# Shaping a nanobody against a HEAT repeat protein

A phenylalanine sits on a helix of this target, a HEAT repeat protein from Paenibacillaceae, amid methionines and charged side chains. The binder was a nanobody, numbered here sequentially along its chain. All structures and binding effects below were computed, and none was measured.

Target sequence: MSGTADLDFELKMCGKKVYVTYFELWDKPGFNDRPVREQMRQTGKDEGGIRMCIQAARRIAESGLQREALKVIANSPRVDPAARDKARVLLRS

Starting nanobody: QVQLVESGGGLVQAGGSLRLACIASGRSISTYAMAWFRQAPGKEREFVAAITPRTGRTYYGESVKGRFTISRDNAKNTVYLQMNRLKPEDTAVYFCAAIDLDGDDKDDGFPFDFWGQGTQVTVSS

The two are predicted to dock like this:
Amino acid sequence: MSGTADLDFELKMCGKKVYVTYFELWDKPGFNDRPVREQMRQTGKDEGGIRMCIQAARRIAESGLQREALKVIANSPRVDPAARDKARVLLRS
Amino acid sequence: QVQLVESGGGLVQAGGSLRLACIASGRSISTYAMAWFRQAPGKEREFVAAITPRTGRTYYGESVKGRFTISRDNAKNTVYLQMNRLKPEDTAVYFCAAIDLDGDDKDDGFPFDFWGQGTQVTVSS
């Protein structure tokens, strides 16, 4: 019984496409959320949704699950193909 | 395909406690993540708490952490929110929500697929 179910919850709370889109802004523990919050506001996402995404990304980073998150996204057949492709690129680096 | 009905709301004095229940029908909630949200007049809906289906891991909004406890009883198809040390700022309509972890992603910032109609909680000073 792995932690995959909890990671699946975090990625659902964040959104798999959203997580990968902003990966470089929230992949490190202790990331500053102001730049990513400002970018997400520009997309029309509401403050509650933005907060939920950032909190999920923060829990992933603080748990050390960033690469596992990318693996889940890379293997998600229903996620936006560009997001899936970016996850695969990030995994090879 | 899942219907959610909240109960247990009401008027309570500051410092008091309430226990909300969310009774599900149509399908078992044993495989769903369950959550509570709240919305005060003129404000955006706010995440309160969630509980995952397999591990039972719980999550709390910062404003309620340490005061509220989410739990589930799969045999009764019910999720609960125990609210202690209530403050006037906890006044809101509280909504139960459910998410299919295998469902499609959503862009709206509230990824939950199913919602109850809400129950009013009013905390007087």

That phenylalanine, the target's Phe9, initially touched all three of the nanobody's CDR loops.

## Trial 1

With glycine in place of Arg57 and asparagine in place of Asp104, the nanobody was predicted to perform worse than the starting design. CDR2 position 57 stopped touching the target's Asp6, while in CDR3 a salt bridge to the target's Arg78 became a hydrogen bond. Either loss could have mattered.

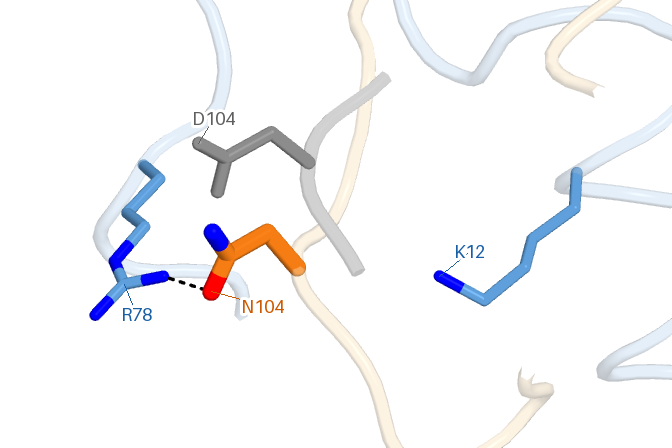
Asparagine in place of Asp104 near Lys12 and Arg78, with the old side chain gray, the new orange and target residues blue. The close-ups each come from a single predicted structure, whose polar contacts are dashed; only those that persist from model to model count as bonds in the text.

## Trial 2

Isoleucine in place of Arg57, with methionine in place of Leu101, looked like an improvement in predicted binding. Ile57 spread across the target's Thr4, Ala5 and Asp6, where arginine had touched only Asp6. In CDR3, Met101 added the target's Asp8 to its contacts with Phe9 and Lys12. Broader packing probably helped, and both mutations were carried forward.

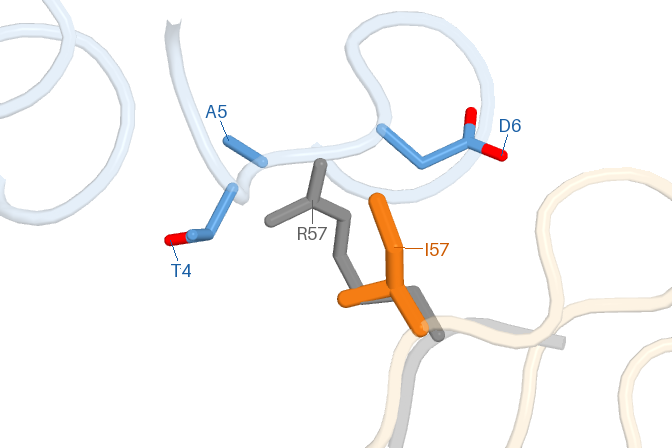
Isoleucine in place of Arg57, beside the target's Thr4, Ala5 and Asp6.

## Trial 3

Glycine in place of Ile99, with aspartate in place of Pro111, was predicted to bind far worse than the best design so far. These CDR3 positions lost their hold on the target's Phe9, Lys12 and Met13, and the nanobody shifted. Stripping nonpolar surface from this helix was the likely cost.

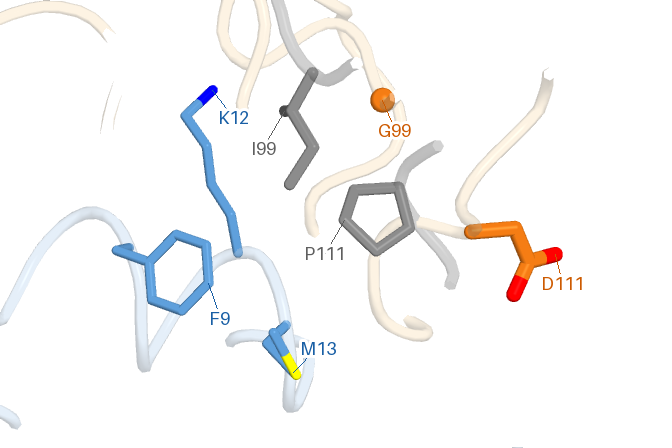
Aspartate at 111 and glycine at 99, with the target's Phe9, Lys12 and Met13.

## Trial 4

Valine in place of Ala33 and serine in place of Asp108 brought a large loss in predicted affinity. Val33, in CDR1, still touched the target's Phe9, but the nanobody's Met101 no longer did, suggesting crowding. Position 108 also lost a backbone hydrogen bond to the target's Lys45.

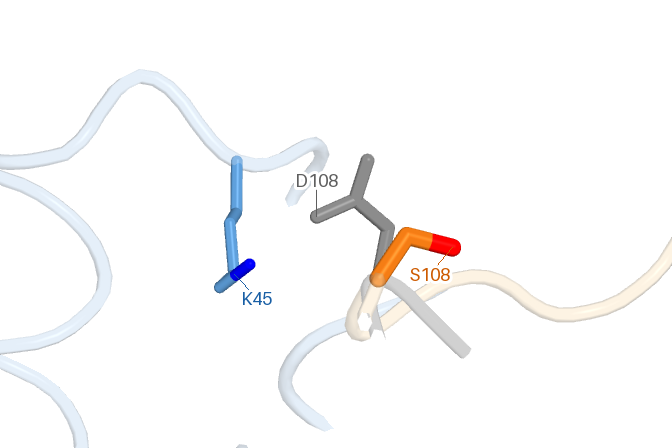
Serine in place of Asp108, with the target's Lys45.

## Trial 5

With asparagine in place of Ala33, predicted affinity declined sharply. The target's Phe9 remained in contact, so the contacts did not explain the drop. A polar amide may have fitted poorly against the ring.

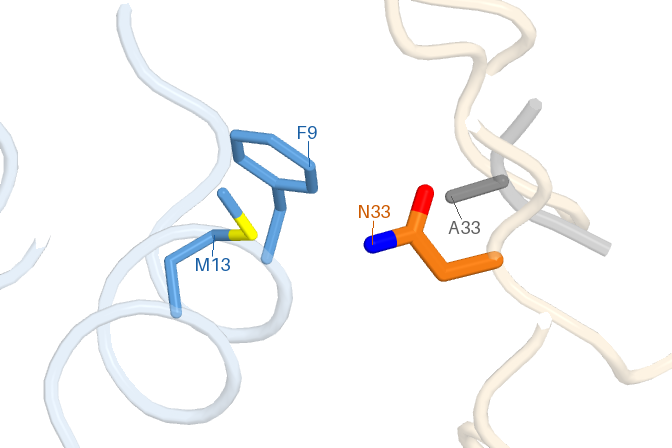
Asparagine in place of Ala33, with the target's Phe9 and Met13.

## Trial 6

The variant with glutamate in place of Gly103 and lysine in place of Phe112 performed far worse in the predictions. Position 103 kept its backbone hydrogen bond to the target's Lys12. Phe112 had rested against the target's Met13 and Met52, greasy partners for a ring, whereas lysine found no lasting contact.

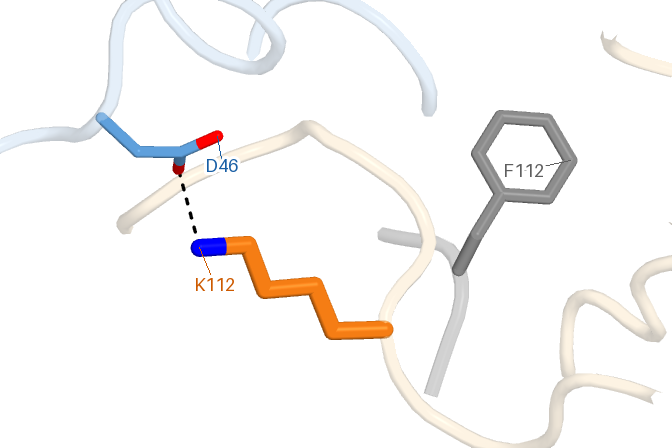
Lysine in place of Phe112, with the target's Asp46.

## Trial 7

Asparagine in place of Tyr59, with glutamate in place of Pro111, looked like a large step backward in predicted binding. Tyr59, in CDR2, had packed against the target's Phe9, Glu10 and Arg59 and hydrogen-bonded to Glu10 and the Asp6 backbone. Asparagine kept only the Glu10 bond. Glu111, like aspartate earlier, let go of the target's Lys12 and Met13.

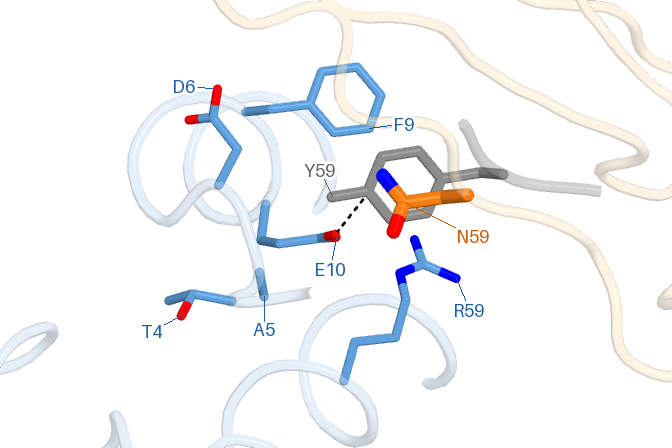
Asparagine in place of Tyr59, with the target's Asp6, Phe9, Glu10 and Arg59.

## Trial 8

Lysine in place of Thr55, with tyrosine in place of Ile99, was judged a weaker binder by the calculation. Threonine's hydrogen bond to the target's Asp6 gave way to a glancing contact, despite lysine's opposite charge. Tyr99 reached the target's Lys12 as well as Phe9, but the nanobody's Gly103 lost its bond to Lys12.

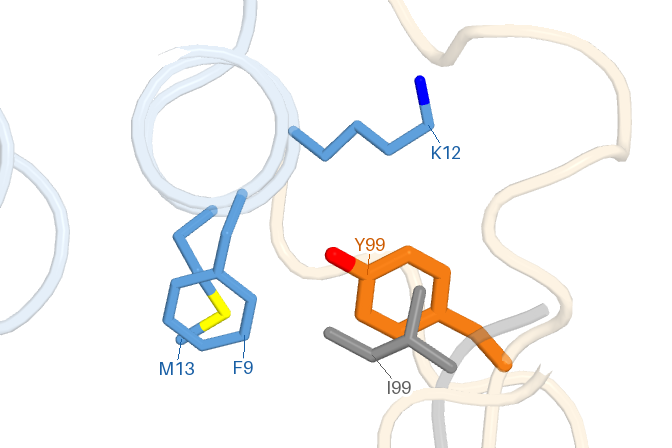
Tyrosine in place of Ile99, with the target's Phe9, Lys12 and Met13.

## Trial 9

Histidine in place of Ala33 gave a loss in predicted affinity. It gained a hydrogen bond to the target's Asp8, but the nanobody's Met101 stopped packing against Phe9 and Lys12. Position 33 seemed short of room, although size alone could not explain why histidine cost less than asparagine.

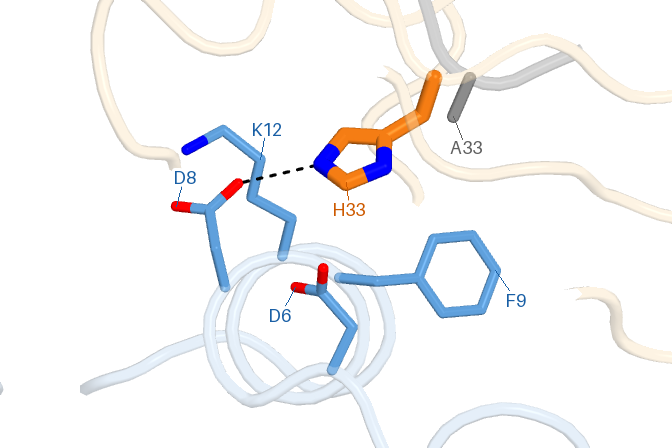
Histidine in place of Ala33, with the target's Asp6, Asp8, Phe9 and Lys12.

## Trial 10

With threonine in place of Tyr59, predicted affinity declined. Only the contact with the target's Arg59 survived at this position. The short side chain apparently could not span the Asp6, Phe9 and Glu10 surface that tyrosine had covered.

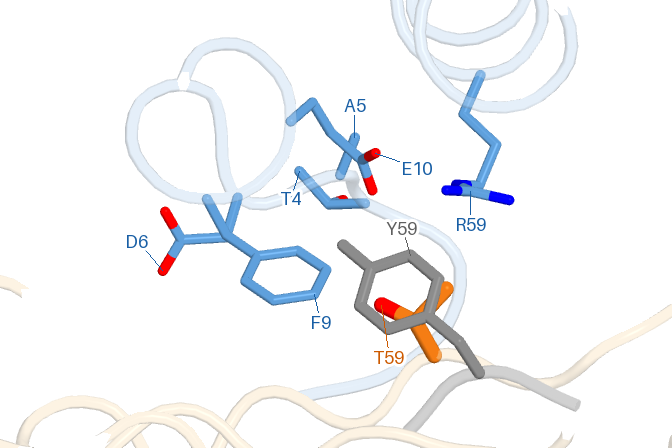
Threonine in place of Tyr59, with the target's Asp6, Phe9, Glu10 and Arg59.

## Trial 11

With glutamate in place of Thr52 and leucine in place of Phe110, the nanobody was predicted to perform far worse. Thr52 had packed against the target's Asp6 and Phe9. Glutamate put a like charge beside Asp6, and neighboring Thr55 and Ile57 lost contact with that aspartate, suggesting repulsion. Position 110 traded the target's Met52 for Gly48.

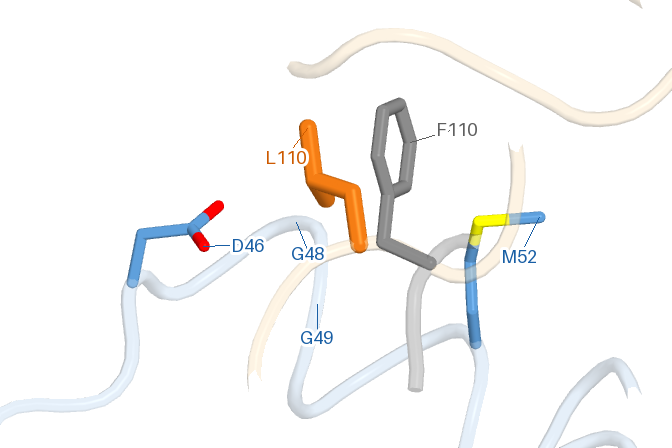
Leucine in place of Phe110, with the target's Asp46, Gly48, Gly49 and Met52.

## Trial 12

Serine in place of Asp107 looked like an improvement in predicted binding. This CDR3 aspartate had touched the target's Lys17 but also lain near its Asp80. Serine merely brushed the target's Val18, and the nanobody's Phe110 gained contact with Gly48. Relief of charge repulsion was a plausible cause, and Ser107 was kept.

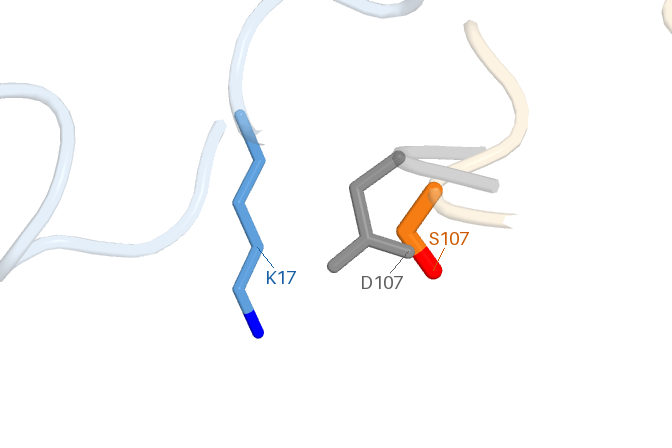
Serine in place of Asp107, with the target's Lys17.

## Trial 13

Phenylalanine in place of Tyr59, with leucine in place of Phe112, was predicted to bind far worse than the best design so far. No reliable pose emerged, so new contacts could not be read. The pair removed both a hydrogen-bonding hydroxyl and a ring that had touched the target's Met13.

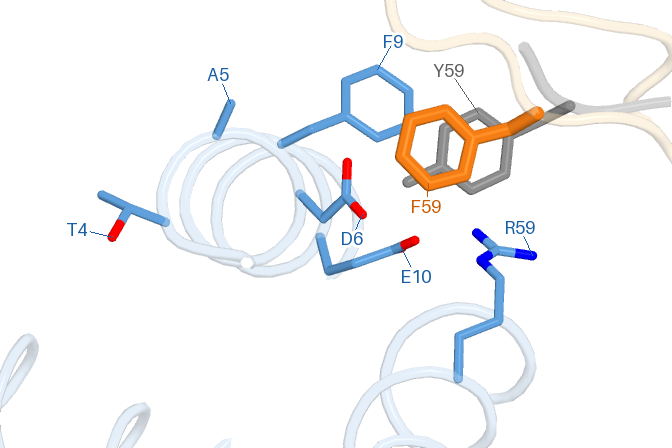
Phenylalanine in place of Tyr59, with the target's Asp6, Phe9, Glu10 and Arg59.

## Trial 14

Glycine in place of Lys106 and tyrosine in place of Phe112 brought a large loss in predicted affinity. Gly106 gained a backbone bond with the target's Lys16, and Tyr112 reached Met52 as well as Met13. However, the nanobody's Asp104 and Asp105 lost their salt bridges to Arg78 and Lys12, which probably outweighed those gains.

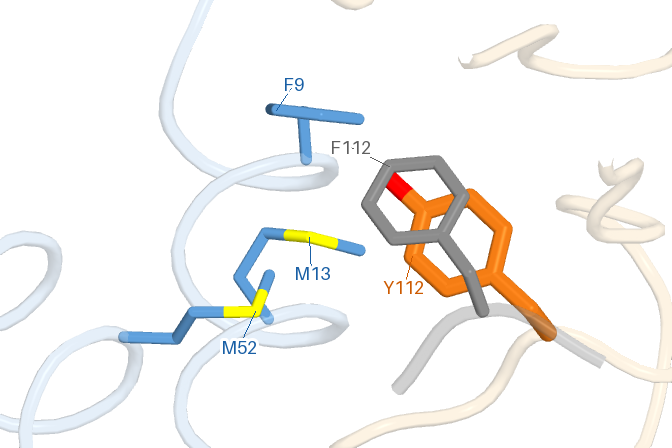
Tyrosine in place of Phe112, with the target's Phe9, Met13 and Met52.

## Trial 15

With arginine in place of Ile57 and glutamate in place of Asp105, predicted affinity declined. Arg57 formed a salt bridge with the target's Asp6 but gave up Thr4. Glu105 lay against the target's Gly15 and Lys16 and lost the Lys12 salt bridge, perhaps because its longer chain misplaced the charge.

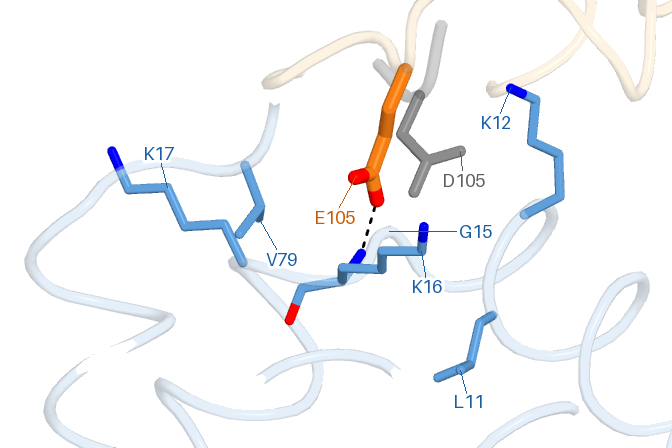
Glutamate in place of Asp105, with the target's Lys12, Gly15 and Lys16.

## Trial 16

The variant with valine in place of Ile99 and leucine in place of Met101 performed better in the predictions. Both positions kept their target partners, Lys12 for the first and Asp8, Phe9 and Lys12 for the second. The nanobody's Ala50 gained contact with Phe9, and its Asp105 with Gly15, suggesting a snugger fit. Both mutations were carried forward.

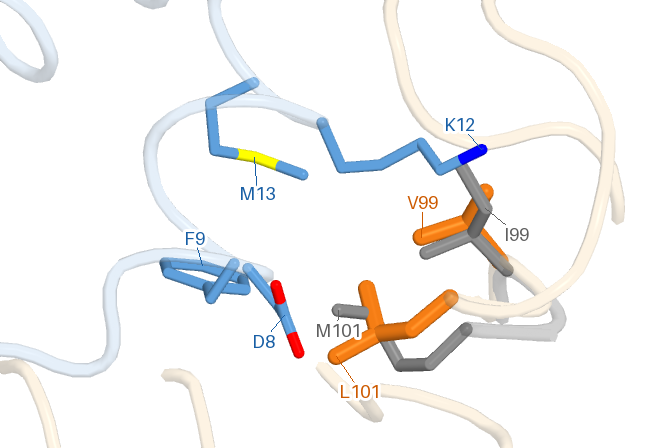
Leucine at 101 and valine at 99, with the target's Asp8, Phe9, Lys12 and Met13.

## Trial 17

Glutamine in place of Gly103, with valine in place of Asp105, looked like a step backward in predicted binding. Gln103 kept the backbone bond to the target's Lys12. Valine, being uncharged, could not replace aspartate's salt bridges to the target's Lys12 and Lys16, the likelier cost.

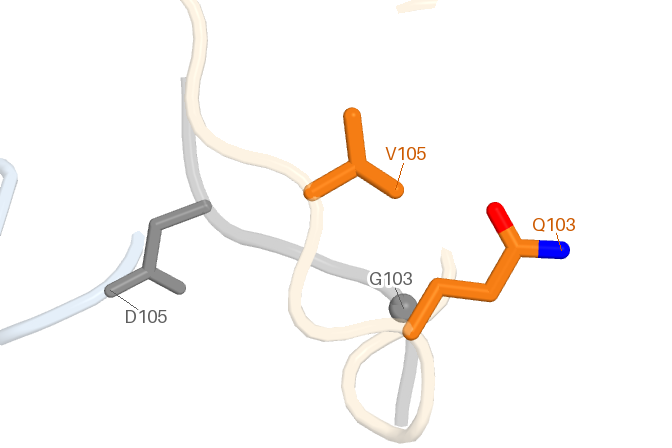
Valine in place of Asp105 and glutamine in place of Gly103, with no target residue near enough to draw.

## What this target wants

The best design came from trial 16 and was predicted to bind far better than the start, with a confidently modelled interface. It differed by Ile57, Val99 and Ser107, since position 101 had returned to leucine.

Final nanobody: QVQLVESGGGLVQAGGSLRLACIASGRSISTYAMAWFRQAPGKEREFVAAITPRTGITYYGESVKGRFTISRDNAKNTVYLQMNRLKPEDTAVYFCAAVDLDGDDKSDGFPFDFWGQGTQVTVSS

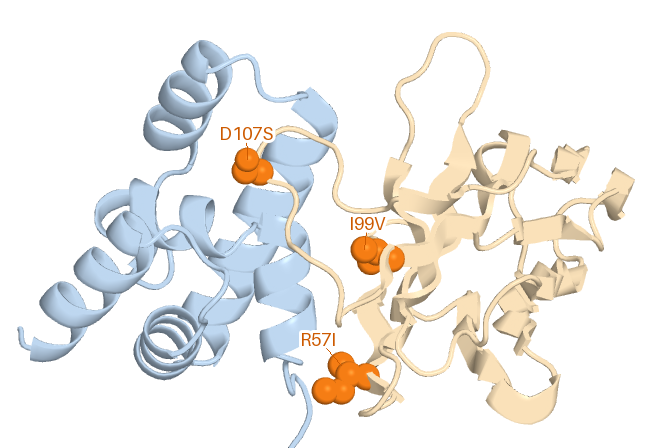
The final complex, target pale blue and nanobody pale orange, with side chains changed from the start as orange spheres.

The predictions favored close nonpolar packing around the target's Phe9 and Lys12: a small Ala33, aliphatic Val99 and Leu101, and Tyr59 supplying both a ring and hydrogen bonds. The target's Met13 and Met52 suited the nanobody's Phe110, Pro111 and Phe112. Around the target's Asp6, uncharged Thr52, Thr55 and Ile57 were preferred. The nanobody's Asp104 and Asp105 answered the target's Arg78, Lys12 and Lys16, while position 107 did better with neutral serine.

The predictions disfavored larger residues at nanobody position 33, replacement of Tyr59, charges at 111 or 112, acids near the target's Asp6 or Asp80, and loss of the CDR3 salt bridges. Only the preferences at 33, 59 and 107 were tested by single mutations, so the others remained less certain.